# Shaping a helical minibinder against a glycosyltransferase 61 domain

A loop histidine offered a hydrogen-bonding partner beside largely hydrophobic helical surfaces on the target, a glycosyltransferase 61 catalytic domain-containing protein from Gloeocapsopsis dulcis. Every structure and effect on binding described here came from computation, not experiment.

Target sequence: MFISRRKAGGRRIINENAVIATLAKFGFVSYVLEDMNLADEVKLFSQAKIVIAPHGAGLTNIIFSQNLTLIELFGLSVSPCFANLARGLGFQYGYLQCQSPHTALRYHDSDMIVDTIQLNKLLVQMLTSS

Starting 71-residue binder: MDIFERYDLARKTLIGTLDQMYFDLEQEIKENPENSEIIEEKRQQIEDTKKSIKEINKKLDEILKYLEENS

The two are predicted to dock like this:
Amino acid sequence: MFISRRKAGGRRIINENAVIATLAKFGFVSYVLEDMNLADEVKLFSQAKIVIAPHGAGLTNIIFSQNLTLIELFGLSVSPCFANLARGLGFQYGYLQCQSPHTALRYHDSDMIVDTIQLNKLLVQMLTSS
Amino acid sequence: MDIFERYDLARKTLIGTLDQMYFDLEQEIKENPENSEIIEEKRQQIEDTKKSIKEINKKLDEILKYLEENS
């Protein structure tokens, strides 16, 4: 699954439609967690095998997952907390640091421009290395 | 692992990550006090990690409340 933050205040993907189109070729479905209650979030993550998402507190939901591969997307700032959580749960983890139009004043909340070629390569690499 | 063990692991992992972030911030301020952009980045990462810990605690409270109401 792919997690959209289009309804969030930051850490959004500026070229989100291009990312969704790229991931749809692999059968990914996009979700907005803000539209879901707890039961729906639990069910969604319990069934997920691959999660691709911008960094955010919504990734705490991987505690409901089994045998997950997590790909985390970052703008200007790379945080280790969900890498540490995923590895602690025995999951595979990868990340991309993306370009951003924002400055240092928005390090953590920076929106991002995802290089869909790099994302595709990382996804294929993680799918073939397991 | 049952779900409560996973919550405990998640909380311990994020608290441990937060503790390391505080240590790293303190060292950066001590060694490179003029490096205001890196210091600000580390401060923002700390606040973000606190939000994730709050989210874990909130979800646990919601699950416990549901179980209490249905027992």

The binder's first helix lay against target I63, F64 and the stretch from P80 to L89. Its second helix ran from the target loop around H108, past H55, to L38. Each step mutated the best design so far.

## The second helix and its neighbors

Step 1 combined Q27->K, Q45->N and E62->K. Binder Q27 had no lasting contact, Q45 hydrogen-bonded to target S77 and the V78 backbone, and E62 grazed target L38. In predicted binding, this was neither a gain nor a loss, so the starting design stayed. The shorter N45 kept only the S77 bond, K62 rested against L38, and K27 remained free.

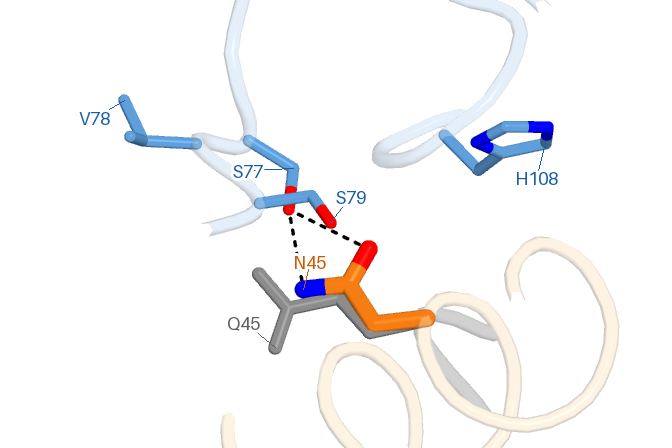
Binder Q45->N near target S77 and V78, with the old side chain gray, the new one orange and target residues blue. These views use one predicted model apiece and draw its polar contacts as dashes; the description keeps to bonds found in a majority of the models.

Step 2 made L9->F, E41->D and K59->R. Binder L9 touched target L89, binder E41 met target S77 and Y107, and K59 formed a salt bridge with target E41 and a hydrogen bond with target N61. According to the prediction, the binder became worse at holding the target. F9 added target L85 and G88, and D41 kept both partners. R59 kept the bridge but lost the N61 bond, one of several losses that may have outweighed the added packing.

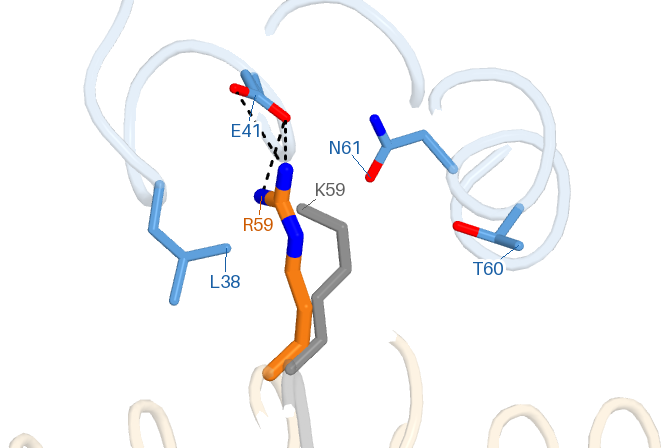
Binder K59->R near target L38, E41 and N61.

Step 3 introduced D48->Q, K59->P and I63->Y. Binder D48 hydrogen-bonded to target H55 and H108, K59 paired with target E41, and binder I63 lay against target L38 and F64. The resulting binder was predicted to be far looser. Q48 only brushed target R11 and H55, while P59 and Y63 held no partner. Proline disrupts helices and may have contributed, but its effect was not isolated.

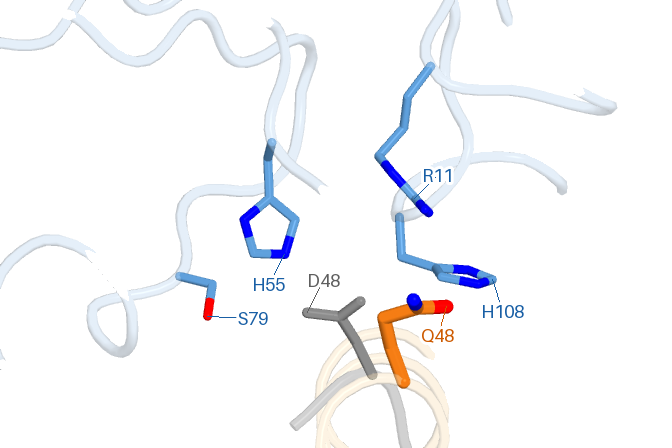
Binder D48->Q near target R11, H55 and H108.

Step 4 tried E55->I, K59->N and I63->M. Binder E55 sat against target A57 and T60, K59 bonded to target E41 and N61, and binder I63 covered target L38 and F64. The predicted call was little change in binding. I55 and M63 made only glancing contacts, and N59 traded its polar bonds for target L38. A new salt bridge from binder D48 to target R11 may have compensated.

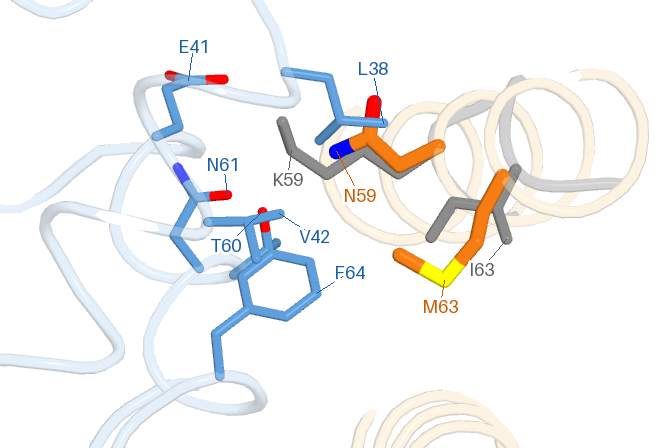
Binder K59->N and I63->M near target L38, E41, N61 and F64.

## Around target L38, A57 and H108

Step 5 isolated E62->K, at the binder glutamate that skimmed target L38. Taken on its own, the mutation appeared binding-neutral in the model. K62 settled onto L38, while binder E55 lost target T60, perhaps an even exchange.

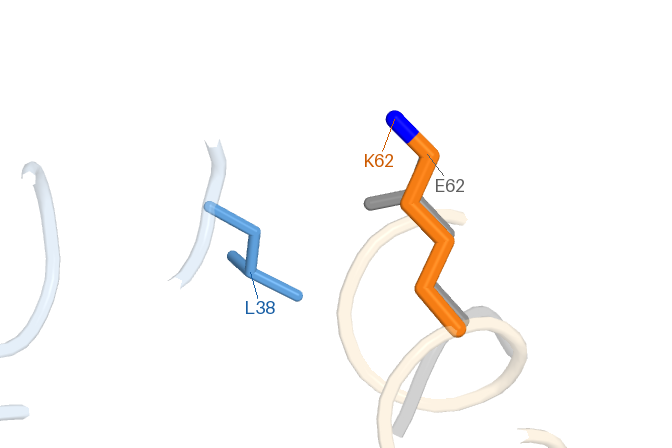
Binder E62->K beside target L38.

Step 6 combined A10->G, Q44->H and E55->R. Binder A10 touched target L85, Q44 bonded to the target H108 backbone, and E55 met target A57 and T60. Following these mutations, the modelled complex was less stable. H44 bonded to H108, and R55 to T60 and the A57 backbone, but G10 scarcely reached L85, and binder D48 lost its bond to target H55. Those losses, or glycine's poor helix propensity, may have outweighed the new bonds.

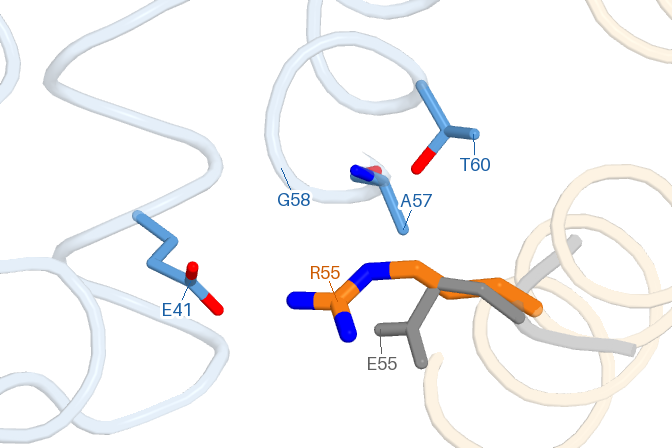
Binder E55->R near target A57 and T60.

Step 7 made E62->Q, removing the binder charge that lay lightly against target L38. For predicted binding, it was neither an advance nor a setback. Q62 touched L38 just as faintly, suggesting that the charge mattered little.

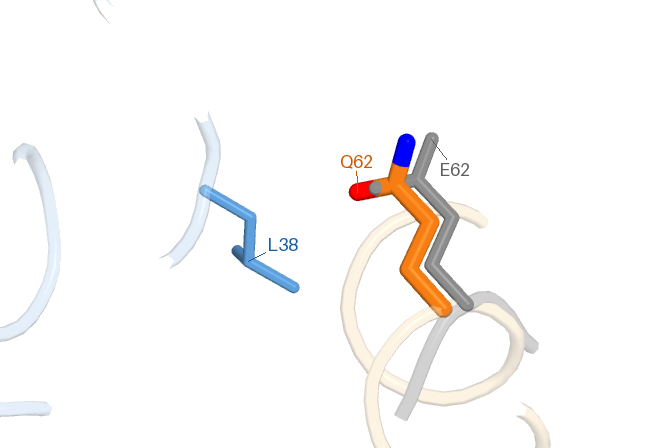
Binder E62->Q beside target L38.

Step 8 made Q44->L, replacing the binder glutamine bonded to the target H108 backbone. The prediction left the binder no better or worse at holding the target. L44 leaned on H108 instead, and binder D48 lost its hydrogen bond to that histidine. Nonpolar contact apparently substituted for polar bonding.

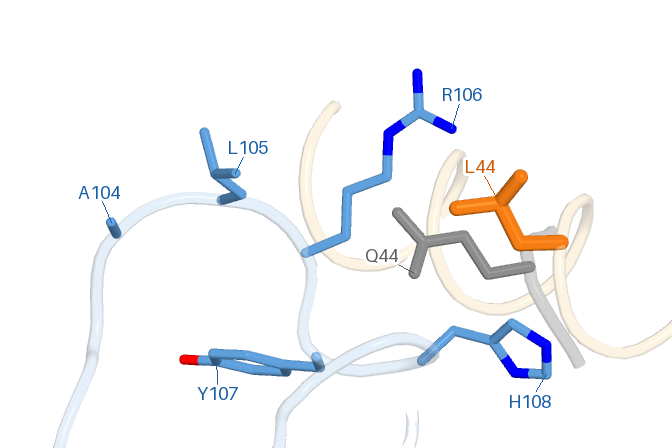
Binder Q44->L near target R106, Y107 and H108.

Step 9 tried E62->T, again at the binder's light contact with target L38. Computed binding was on par with the best design so far. Binder T62 and K59 both gained packing against L38, while binder A10 lost target L85. As with lysine, closer contact from position 62 brought no evident benefit.

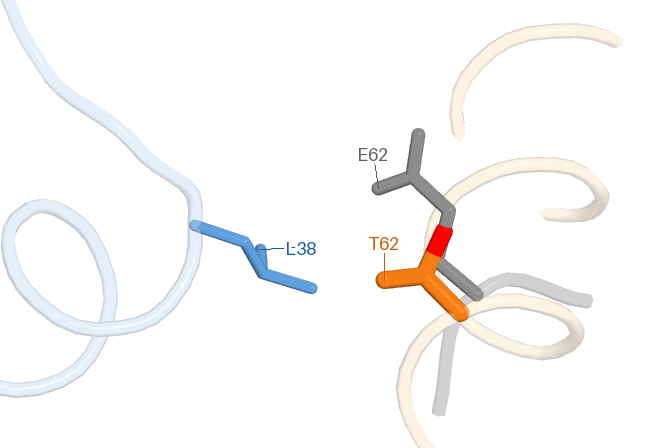
Binder E62->T beside target L38.

## Contacts across both helices

Step 10 combined Y7->N, D48->V and E62->G. Binder Y7 covered target I63 and F64, D48 bonded to target H55 and H108, and E62 grazed target L38. The predicted verdict was essentially unchanged binding. N7 and G62 made faint contacts, and V48 rested on H108 without hydrogen bonds. New contacts, including binder K51 with target A57 and binder S52 with target F82, may have offset the losses.

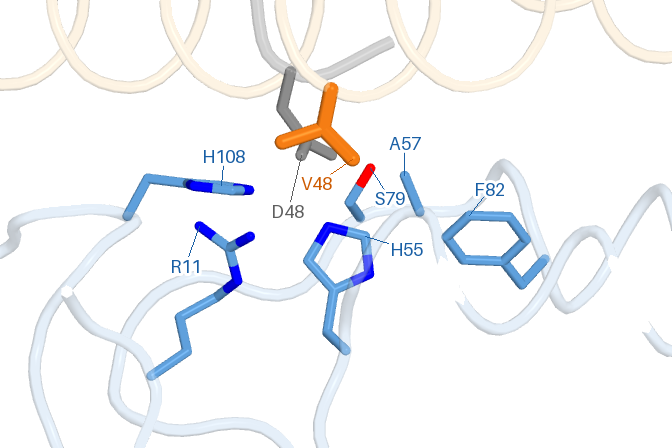
Binder D48->V near target H55 and H108.

Step 11 made L9->G, K59->E and E62->V. Binder L9 touched target L89, K59 bonded to target E41 and N61, and E62 skimmed target L38. Taken together, the mutations appeared to disfavor binding in the model. V62 and E59 met L38, but G9 lost contact, and E59 put a negative charge near target E41. Repulsion and lost leucine packing were both plausible causes.

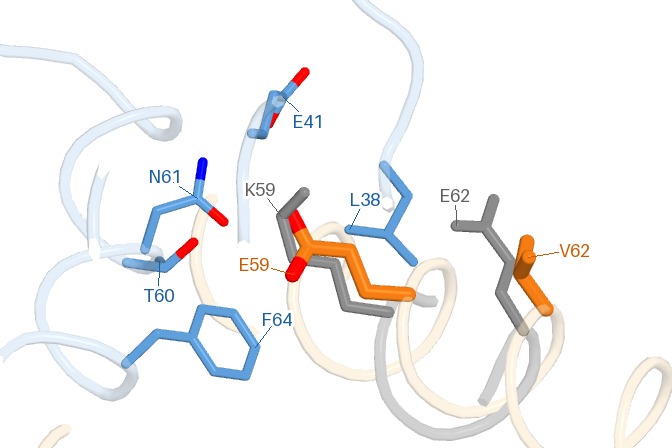
Binder K59->E and E62->V near target L38 and E41.

Step 12 introduced R6->V, E55->H and K59->L. Binder R6 bonded to target Q66 and the backbones of target I63 and S65, and also touched L89. Binder E55 met target A57 and T60, and K59 paired with target E41. Afterward, the modelled complex was about equally stable. V6 retained only target I63, H55 of the binder kept the glutamate's partners, and L59 lay on target T60 and F64. Nonpolar packing may have balanced the missing polar bonds.

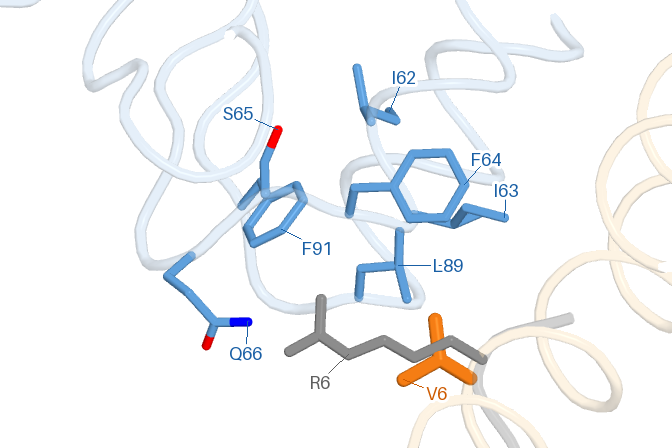
Binder R6->V near target I63, S65, Q66 and L89.

Step 13 combined I3->A, E37->W and D48->Q. Binder I3 touched target F64, E37 touched target A104, and D48 bonded to target H55 and H108. In predicted binding, this was a large setback. The binder could not be placed reliably, so contacts offered no explanation. D48->Q had also featured in step 3, making it suspect, though it was never tested alone.

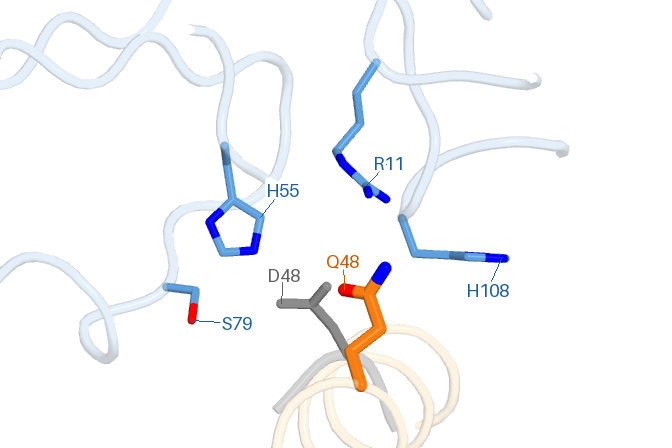
Binder D48->Q with target H55, S79 and H108.

Step 14, still from the starting design, made R6->K, Y7->L and T49->N. Binder R6 bonded to target I63, S65 and Q66, Y7 covered target I63 and F64, and T49 grazed target C81. According to the prediction, the binder held the target better, and all three mutations were carried forward. K6 kept the S65 backbone bond and packing against target I63 and L89, L7 kept target I63, and N49 still grazed C81. The gain may have arisen elsewhere: binder I3 reached target I63, D48 formed a salt bridge with target R11, and K59 met target T60. No single mutation could be credited.

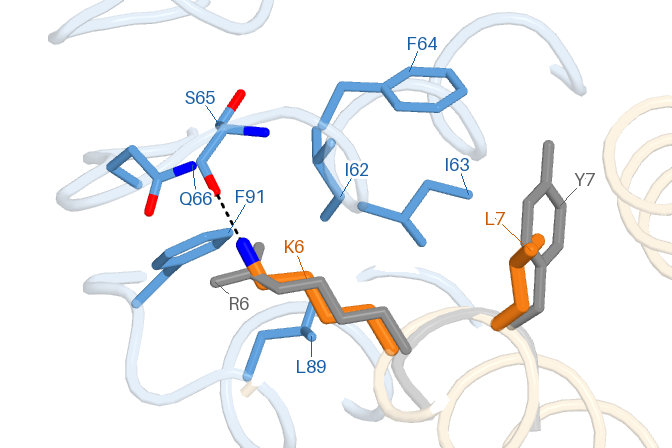
Binder R6->K and Y7->L near target I63, F64, S65 and L89.

## Around target E41 and H55

Step 15 made K59->L alone. Binder K59 bonded to target E41 and N61 and lay against T60 and F64. The mutant was predicted to bind more loosely than the best design so far and was dropped. L59 kept T60 and F64 but lost both polar bonds, suggesting that they helped here. In steps 4 and 12, accompanying mutations or the different background may have masked their loss.

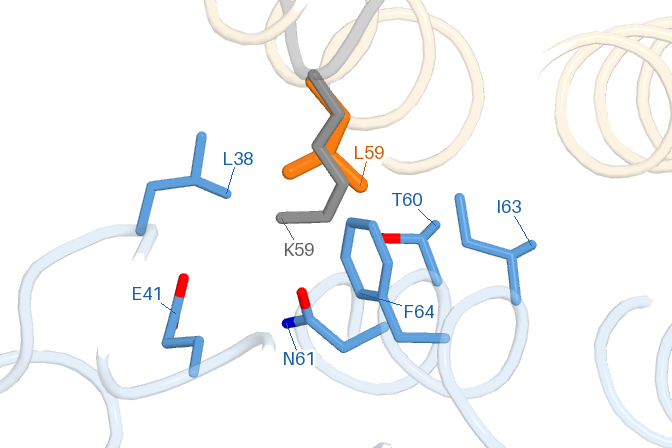
Binder K59->L near target E41, T60, N61 and F64.

Step 16 made S52->E, where the small binder serine only brushed target A57, T60 and F82. The predicted call was enhanced binding, and the mutation was kept. E52 lay against target H55 and hydrogen-bonded to it and to target S79, probably because its longer side chain carried a carboxylate within reach. The binder also shifted. Its I56 gained target C81 and F82 and its T17 gained target P80, while its L7, M21 and E41 lost contacts.

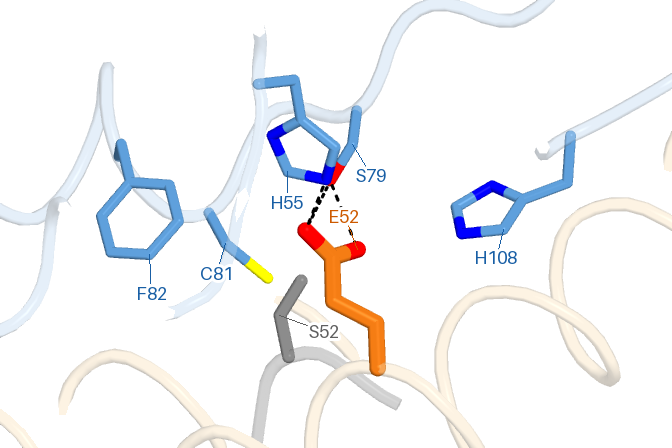
Binder S52->E near target H55, S79 and F82, with the old binder laid onto the new pose.

## The whole interface

The best design overall carried R6->K, Y7->L, T49->N and S52->E, and was predicted to bind better than the start.

Final sequence: MDIFEKLDLARKTLIGTLDQMYFDLEQEIKENPENSEIIEEKRQQIEDNKKEIKEINKKLDEILKYLEENS

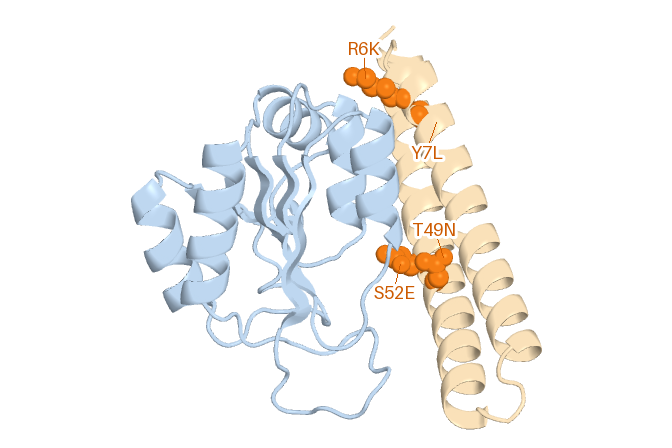
The whole final complex, with the target pale blue, the binder pale orange and side chains that differ from the start as orange spheres.

The predictions favored two polar anchors, each supported by a single mutation: glutamate at binder position 52 for target H55 and S79, and lysine at 59 for target E41. Around them, the model favored nonpolar packing from binder I3, L9, A10 and L14 against target F64, L89, L85 and C81, with binder T13 and T17 beside target N84. On the second helix, hydrophobic binder I56, L60, I63 and Y66 covered the target surface from F82 and T60 to L38. Lysine at 6, leucine at 7 and asparagine at 49 were favored only as a group.

Binder position 62 tolerated varied side chains, and 44 accepted leucine. The predictions disfavored replacing K59 with leucine alone. With less certainty, because these came in combinations, they also argued against proline or glutamate at 59, glutamine at 48, and glycine at 9 or 10.